Engineer: The target is a nuclear transport factor 2 family protein from Alphaproteobacteria.

Target sequence: MQMSVEENKQVVRDYFSASAVGDLARLDQLIADDATRWMIPSTPFSGVANKAEMMAAFEAVSGASDEPFGNEVEHITAEDNRVSVTATSYLKLRSGKVYANQYHFLFFVENGKITSIKEYFDTAHFNEIFTPEEMAKLG

Starting minibinder sequence: MERRRRRRRRRRRREIKILRKIAKEMLEILEELEEALKETKNEENPEAIRILEKIYNDLYWLFFKALIELMRLAKKQ

Computed backbone of the complex, before any changes:
């Protein structure tokens, strides 16, 4: 079944809404079982991750803060099965540190499910906040 | 019945204790690798930098997976 550009945009909007409140069940529905996520080089998480690794990351973000993870979608543009998003991301960690980044996401959508995500962001800021010492506070 | 539930709780507490100790040791190694990377970059040795960065990233991923398992085990307590 072929989806319209507007339907693909809605899948991506639903993804951001679910991620913002840590709705793992909804994220599992939106992400294809064989989906991949690519992150821009120069972090420990860079490169390609599978769905299980993506879900673990969502779980970690949910566990790292008592406050909602804030994504503010700025622009959504779509063509064919591709959806391009600019957004700002905000996470206040229990340590008091603030992760505040600017992202570009490129989503690929097939049959109402996300099959691929490419993430581009400030890796220096990411690495400054998510040190091993900060990550250890999850345990 | 009650004995089985007590055995599962004791096993889980032991698993958490073991994983916490392992995660703490992983953290210490990651901190040492960070210092080694700083020193290696000052000496401008590209091959050593590449090797150490790969080791750091691989260990960081394992460390992250251990932390996720700890979080999951703690929720079941």
């Amino acid at each position: 079944m072929q989806m319209s550009v507007e339907e693909n945009k809605q899948v991506v909007r639903d993804y951001f809404s679910a991620s913002a409140v840590g709705d793992l069940a909804r994220l599992d529905q939106l992400i294809a079982d064989d989906a991949t996520r690519w992150m821009i080089p120069s972090t420990p998480f860079s490169g390609v991750a599978n769905k299980a690794e993506m879900m673990a990351a969502f779980e970690a973000v949910s566990g790292a803060s008592d406050e909602p993870f804030g994504n503010e979608v700025e622009h959504i543009t779509a063509e064919d099965n591709r959806v391009s998003v600019t957004a700002t991301s905000y996470l206040k960690l229990r340590s008091g540190k603030v992760y505040a980044n600017q992202y570009h996401f490129l989503f690929f959508v097939e049959n109402g499910k996300i099959t691929s995500i490419k993430e581009y962001f400030d890796t220096a800021h990411f690495n400054e906040i998510f040190t091993p010492e900060e990550m250890a506070k999850l345990g | 019945m009650e004995r089985r539930r007590r055995r599962r709780r004791r096993r889980r507490r032991r698993e958490i204790k073991i994983l916490r100790k392992i995660a703490k040791e992983m953290l210490e190694i990651l901190e040492e690798l960070e210092e080694a990377l700083k020193e290696t970059k000052n000496e401008e040795n590209p091959e050593a930098i590449r090797i150490l960065e790969k080791i750091y990233n691989d260990l960081y991923w394992l460390f992250f997976k251990a932390l996720i398992e700890l979080m999951r085990l703690a929720k079941k307590q």

Analyst: Every structure and binding outcome here is a prediction, and nothing is measured.

Engineer: How does Phe63Tyr + Phe64Leu + Leu67Trp, in the binder's second helix, compare with the starting baseline?

Analyst: It probably falls far short, so the baseline stays. Originally, Phe63 rests against target Pro132 and Ala136, Leu67 against target Met135 and Ala136, and Phe64 among target Phe45, Ala56, Ala60 and Met135. The variant has no reliable docked position. Reshaping this nonpolar surface may spoil its fit, but no single mutation can be blamed.

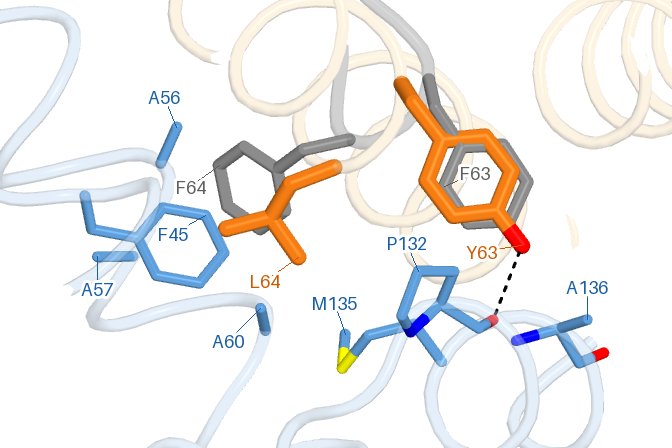
Phe64Leu and Phe63Tyr, with old side chains gray and new ones orange, near target residues in blue, including Phe45, Pro132 and Met135. Only one of the repeated predictions is pictured each time, with dashes for its possible hydrogen bonds; the discussion ignores those that don't recur across predictions.

Engineer: Tyr56Phe, in the same helix: keep or toss?

Analyst: Toss; predicted binding is far worse. Tyr56 lies against target Pro132, and without its hydroxyl the binder cannot be placed with confidence. Phenylalanine keeps the ring, so that contact doesn't explain the loss.

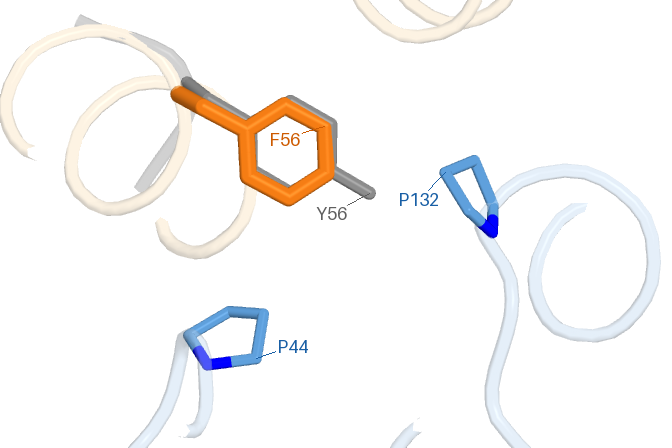
Tyr56Phe laid onto the baseline pose, beside target Pro44 and Pro132.

Engineer: Does Asn57Asp + Arg72Leu + Lys75Pro do anything to binding?

Analyst: Yes, it is predicted to weaken it greatly, leaving no trustworthy pose. In the baseline's second helix, Asn57 touches target Pro44, Arg72 forms a salt bridge with target Glu59, and Lys75 grazes that glutamate. A new negative charge, a lost bridge and a helix-breaking proline could each contribute.

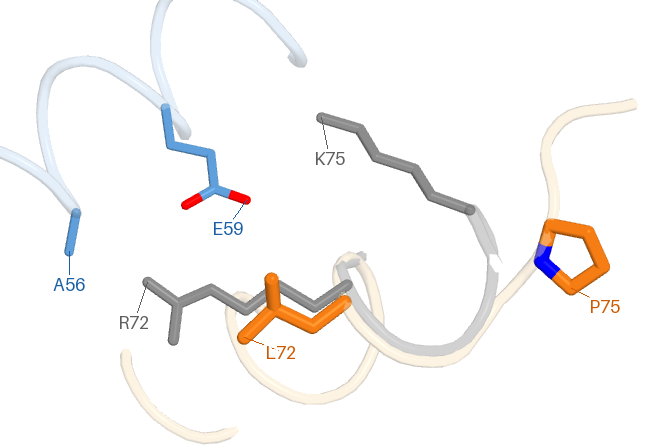
Arg72Leu and Lys75Pro laid onto the baseline pose, near target Ala56 and Glu59.

Engineer: How does Glu32Gln, in the first helix, fare against the baseline?

Analyst: It probably matches it, and isn't carried forward. Neither side chain makes lasting contact with the target, which may be why removing the charge matters so little.

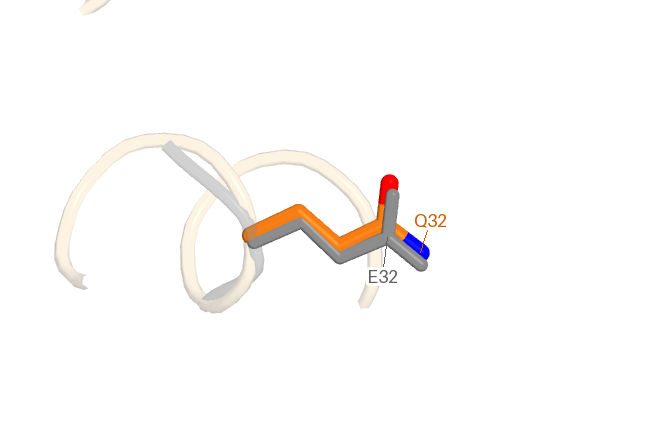
Glu32Gln, with no target residue close enough to be drawn.

Engineer: Leu27Phe + Glu31Asp + Glu34Asp: keep or toss?

Analyst: Toss; modelled binding worsens sharply, and the docking becomes uncertain. On the baseline's first helix, Leu27 and Glu34 lean on target Pro132, while Glu31 sits near the like charge of target Glu133. The aspartates keep the negative charges on shorter arms and phenylalanine adds bulk, but their effects can't be separated.

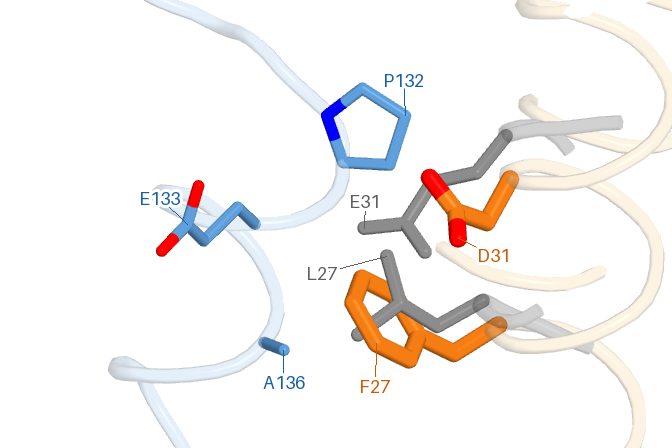
Leu27Phe and Glu31Asp beside target Pro132, Glu133 and Ala136.

Engineer: Does Phe64Asp alone change binding?

Analyst: Yes, expected binding is much weaker. The ring normally nestles among target Phe45, Ala56, Ala60 and Met135, and with aspartate no dependable pose emerges. Burying a small, charged group in that oily patch would cost it its surrounding water while restoring little of the packing.

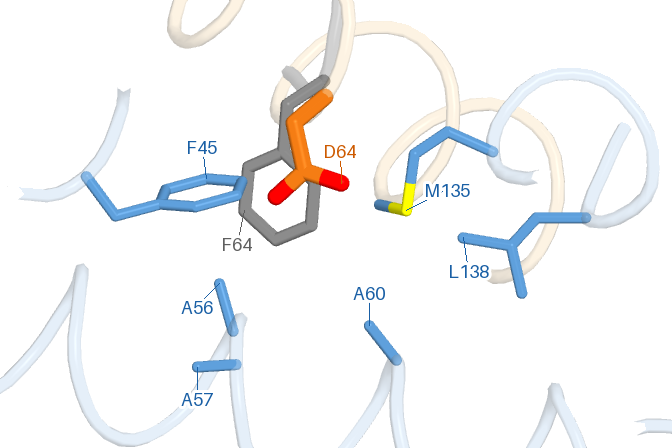
Phe64Asp laid onto the baseline pose, among target residues including Phe45, Ala56, Ala60 and Met135.

Engineer: Evaluate Trp61His, in the second helix, against the baseline.

Analyst: It probably performs about the same, so Trp61 stays. Histidine preserves the hydrogen bond to the backbone of target Pro44 and the contact with target Phe45, trading packing on target Glu53 for packing on Pro44. Elsewhere, binder Tyr60 gains a hydrogen bond to the backbone of target Thr131, while binder Glu34 and Phe64 ease off target Pro132 and Ala56, respectively. A smaller hydrogen-bond donor seems adequate here.

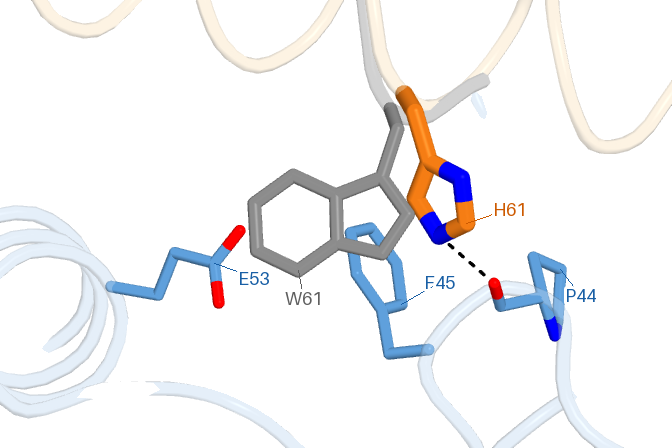
Trp61His beside target Pro44, Phe45 and Glu53.

Engineer: Trp61His + Ile68Trp + Met71Arg: keep or toss?

Analyst: Toss; predicted binding worsens. Trp68 retains isoleucine's contacts with target Ala56 and Ala60 and adds target Glu59, with which Arg71 now forms a salt bridge. However, His61 only brushes target Pro44 and Phe45, and binder Glu34, Phe64 and Leu70 lose their packing on target Pro132, Ala56 and Gly139, respectively. Since Trp61His alone is neutral, the larger residues at 68 and 71 may be propping the surfaces apart.

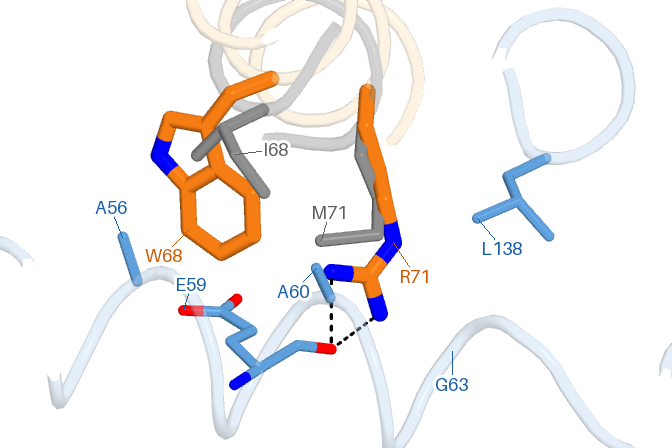
Ile68Trp and Met71Arg near target residues including Ala56, Glu59 and Ala60.

Engineer: Does Ile68Val do anything to binding?

Analyst: Yes, it is predicted to strengthen it, and this becomes the baseline. Valine, one carbon smaller, keeps target Ala56 but gives up target Ala60. Binder Met71 now reaches that alanine and binder Phe64 adds target Ala57, though binder Glu34 loosens from target Pro132. Trimming this side chain plausibly lets its neighbours settle closer to the target's alanine-rich helix.

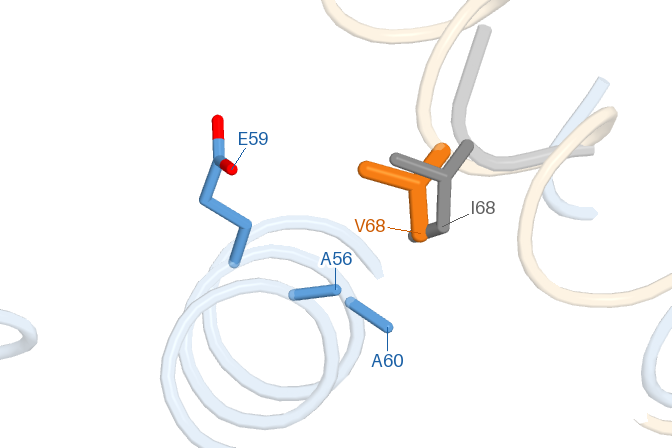
Ile68Val beside target Ala56, Glu59 and Ala60.

Engineer: How does Tyr60Asp compare with this new baseline?

Analyst: It probably does far worse. From the second helix, Tyr60 contacts target Pro44, Phe45, Pro132 and Met135, and hydrogen bonds to the backbone of target Phe130. The variant has no convincing placement, presumably because aspartate is too short and too polar to span those surfaces.

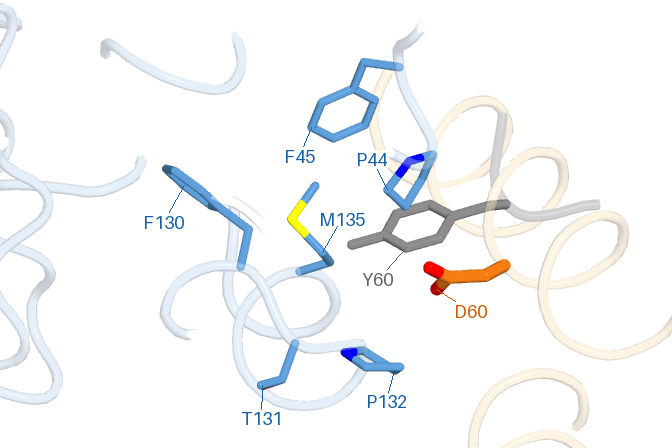
Tyr60Asp among target residues including Pro44, Phe45, Phe130 and Pro132.

Engineer: Tyr56Phe again, now with Val68 present: keep or toss?

Analyst: Toss; computed binding again drops steeply, with no reliable pose. In this baseline Tyr56 only skims target Pro44 and Pro132. The repeat suggests its hydroxyl matters, but the interface contacts don't reveal why.

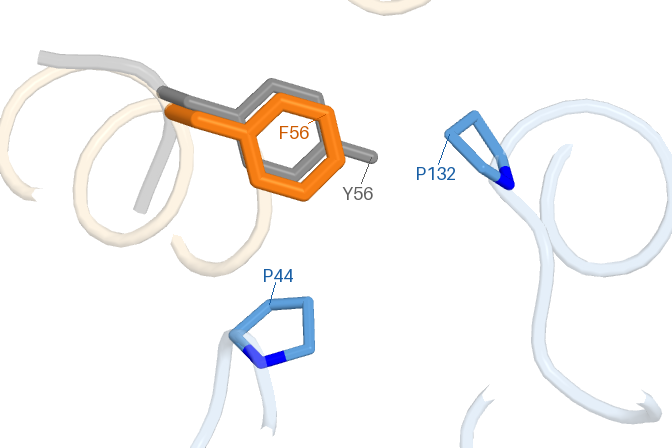
Tyr56Phe overlaid on the baseline pose, near target Pro44 and Pro132.

Engineer: Does Leu27Phe + Glu34Ile + Met71Gln affect binding?

Analyst: Yes, it greatly weakens predicted binding. Phe27 extends beyond target Pro132 to Glu133 and Ala136, and binder Ile34 and Tyr56 settle onto that proline. But where Met71 sits firmly against target Ala60 and Leu138, glutamine makes only glancing contact. Binder Arg72 loses its salt bridge, and binder Phe64 and Leu70 lose target Ala56 and Gly139, respectively. Gains around the proline may come at the expense of the second helix's far end.

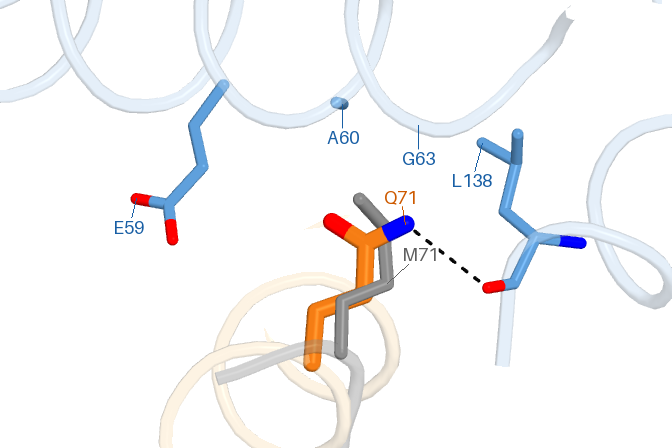
Met71Gln beside target Glu59, Ala60, Gly63 and Leu138.

Engineer: Evaluate Tyr60Asn against the baseline.

Analyst: It probably underperforms by a wide margin, and its docking is unresolved. Asparagine is neutral, so charge alone can't account for the aspartate result. Both likely lack the ring and reach that let tyrosine cover target Phe45 and Pro132 while bonding to the backbone of target Phe130.

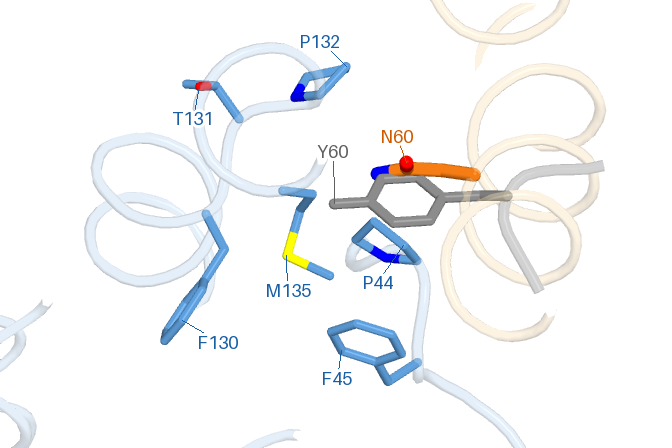
Tyr60Asn among target residues including Phe45, Phe130, Pro132 and Met135.

Engineer: Leu30Phe + Trp61Phe + Phe64Met: keep or toss?

Analyst: Toss; binding is expected to be far poorer. In the baseline, Leu30 meets target Pro132, Trp61 meets target Phe45 and Glu53, and Phe64 fills the neighbouring nonpolar patch. The variant finds no credible pose. All the replacements are hydrophobic, so shape seems to matter too, though the responsible mutation is unknown.

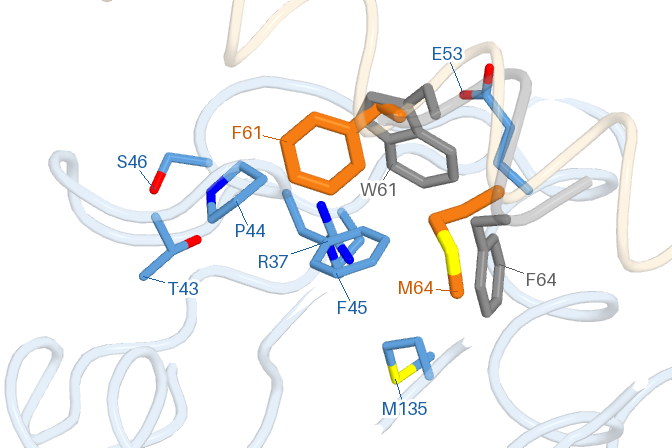
Phe64Met and Trp61Phe laid onto the baseline pose, near target residues including Pro44, Phe45, Glu53 and Met135.

Engineer: Does Glu31Asn do anything at all?

Analyst: Not really; it is predicted to be neutral, so Glu31 stays. Asparagine removes the negative charge near target Glu133 but hardly reaches that residue. Relieving the repulsion apparently isn't enough by itself.

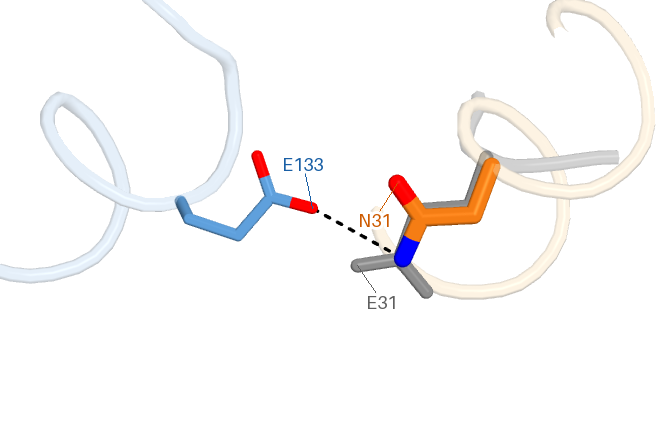
Glu31Asn beside target Glu133.

Engineer: How does Phe64Trp compare with the baseline?

Analyst: It probably fares much worse. Phe64 fits among target Phe45, Ala56, Ala57, Ala60 and Met135, whereas the tryptophan variant can't be docked reliably. Tryptophan is also aromatic, so its larger ring system likely exceeds the available room.

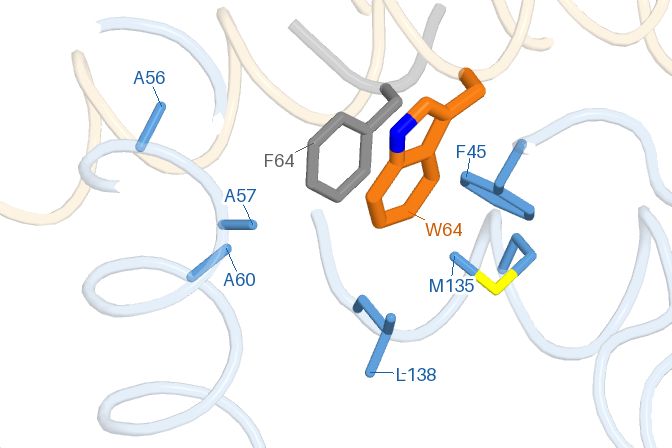
Phe64Trp among target residues including Phe45, Ala57, Ala60 and Met135.

Engineer: Trp61Arg + Lys65Met + Leu67Ile, all in the second helix: keep or toss?

Analyst: Keep; predicted binding improves, and all three join Val68 in the baseline. Arg61 retains target Phe45, gives up target Glu53 and hydrogen bonds to the backbone of target Pro44. Met65 exchanges lysine's salt bridge with target Glu53 for packing on target Ala56. Ile67 keeps target Met135 and Ala136 and adds Leu138. Binder Tyr60 also gains packing and a backbone hydrogen bond with target Thr131. The closer fit may outweigh the lost bridge, but the credit belongs to the set.

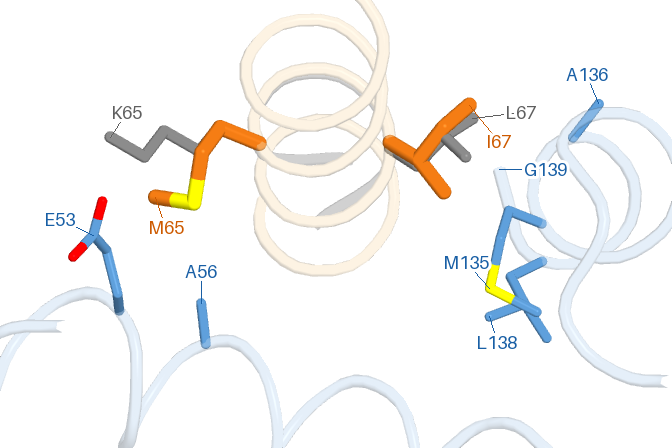
Leu67Ile and Lys65Met near target residues including Glu53, Ala56, Met135 and Leu138.

Engineer: Does Glu31Gln + Thr40Ala + Ile49Ala change binding?

Analyst: Yes, modelled binding strengthens, and all three are kept. Gln31 replaces the like-charge pairing with a hydrogen bond to target Glu133, perhaps because it reaches farther than asparagine. Binder positions 40 and 49, in the first and second helices, have no persistent target contact before or after. The new bond is a plausible explanation, but indirect effects of the alanines can't be excluded.

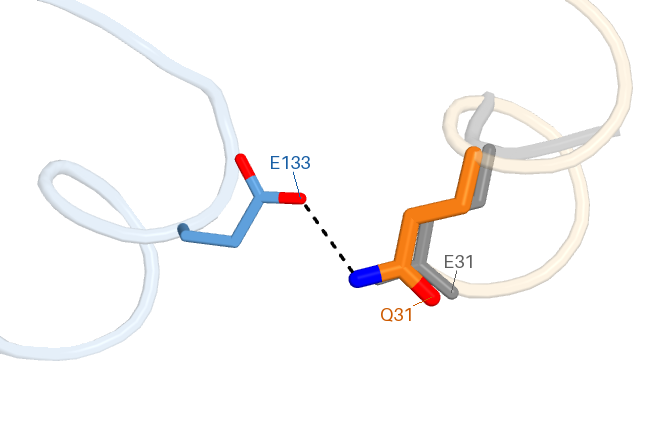
Glu31Gln beside target Glu133.

Engineer: Which design comes out best overall?

Analyst: The one carrying Glu31Gln + Thr40Ala + Ile49Ala + Trp61Arg + Lys65Met + Leu67Ile + Ile68Val. It is predicted to bind far better than the start, with a confidently modelled interface.

Final sequence: MERRRRRRRRRRRREIKILRKIAKEMLEILQELEEALKEAKNEENPEAARILEKIYNDLYRLFFMAIVELMRLAKKQ

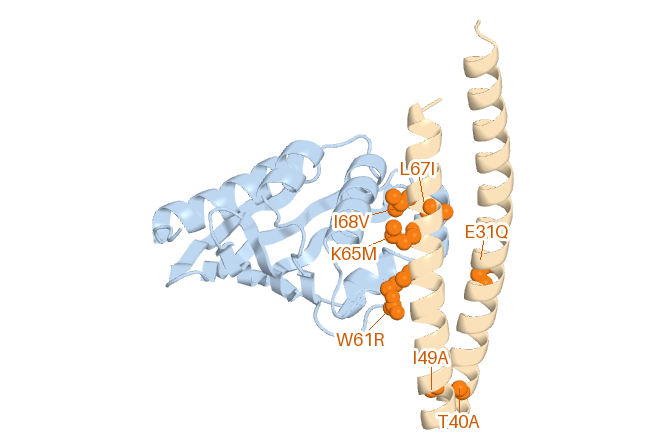
The whole final complex, with the target pale blue, the binder pale orange and side chains that differ from the start as orange spheres.

Engineer: What does this target want from a binder?

Analyst: The predictions favor an aromatic centre on the binder's second helix. Tyr60 spans target Pro44, Phe45, Pro132 and Met135 and bonds to the backbone of target Phe130 and Thr131. Phe64 fits between target Phe45, Met135 and the alanine-rich helix. Tyr56 is also worth keeping, for reasons the contacts leave unclear.

Around that centre, they favor well-fitted nonpolar side chains: a small Val68 against target Ala56, accompanied in the best design by Met65, with Ile67 and Met71 against target Leu138. Binder Leu27, Leu30 and Phe63 surround target Pro132. At the edges, long polar side chains find partners: Gln31 with target Glu133, Arg61 with the backbone of target Pro44, and Arg72 with target Glu59. Apart from Val68, support for these outer residues comes only from contacts and combined mutations.

The predictions disfavor short polar residues at binder position 60, aspartate or tryptophan at 64, loss of the hydroxyl at 56, and added bulk at 68 and 71 together. Avoid gaining a local contact or salt bridge at the cost of loosening the rest of the interface.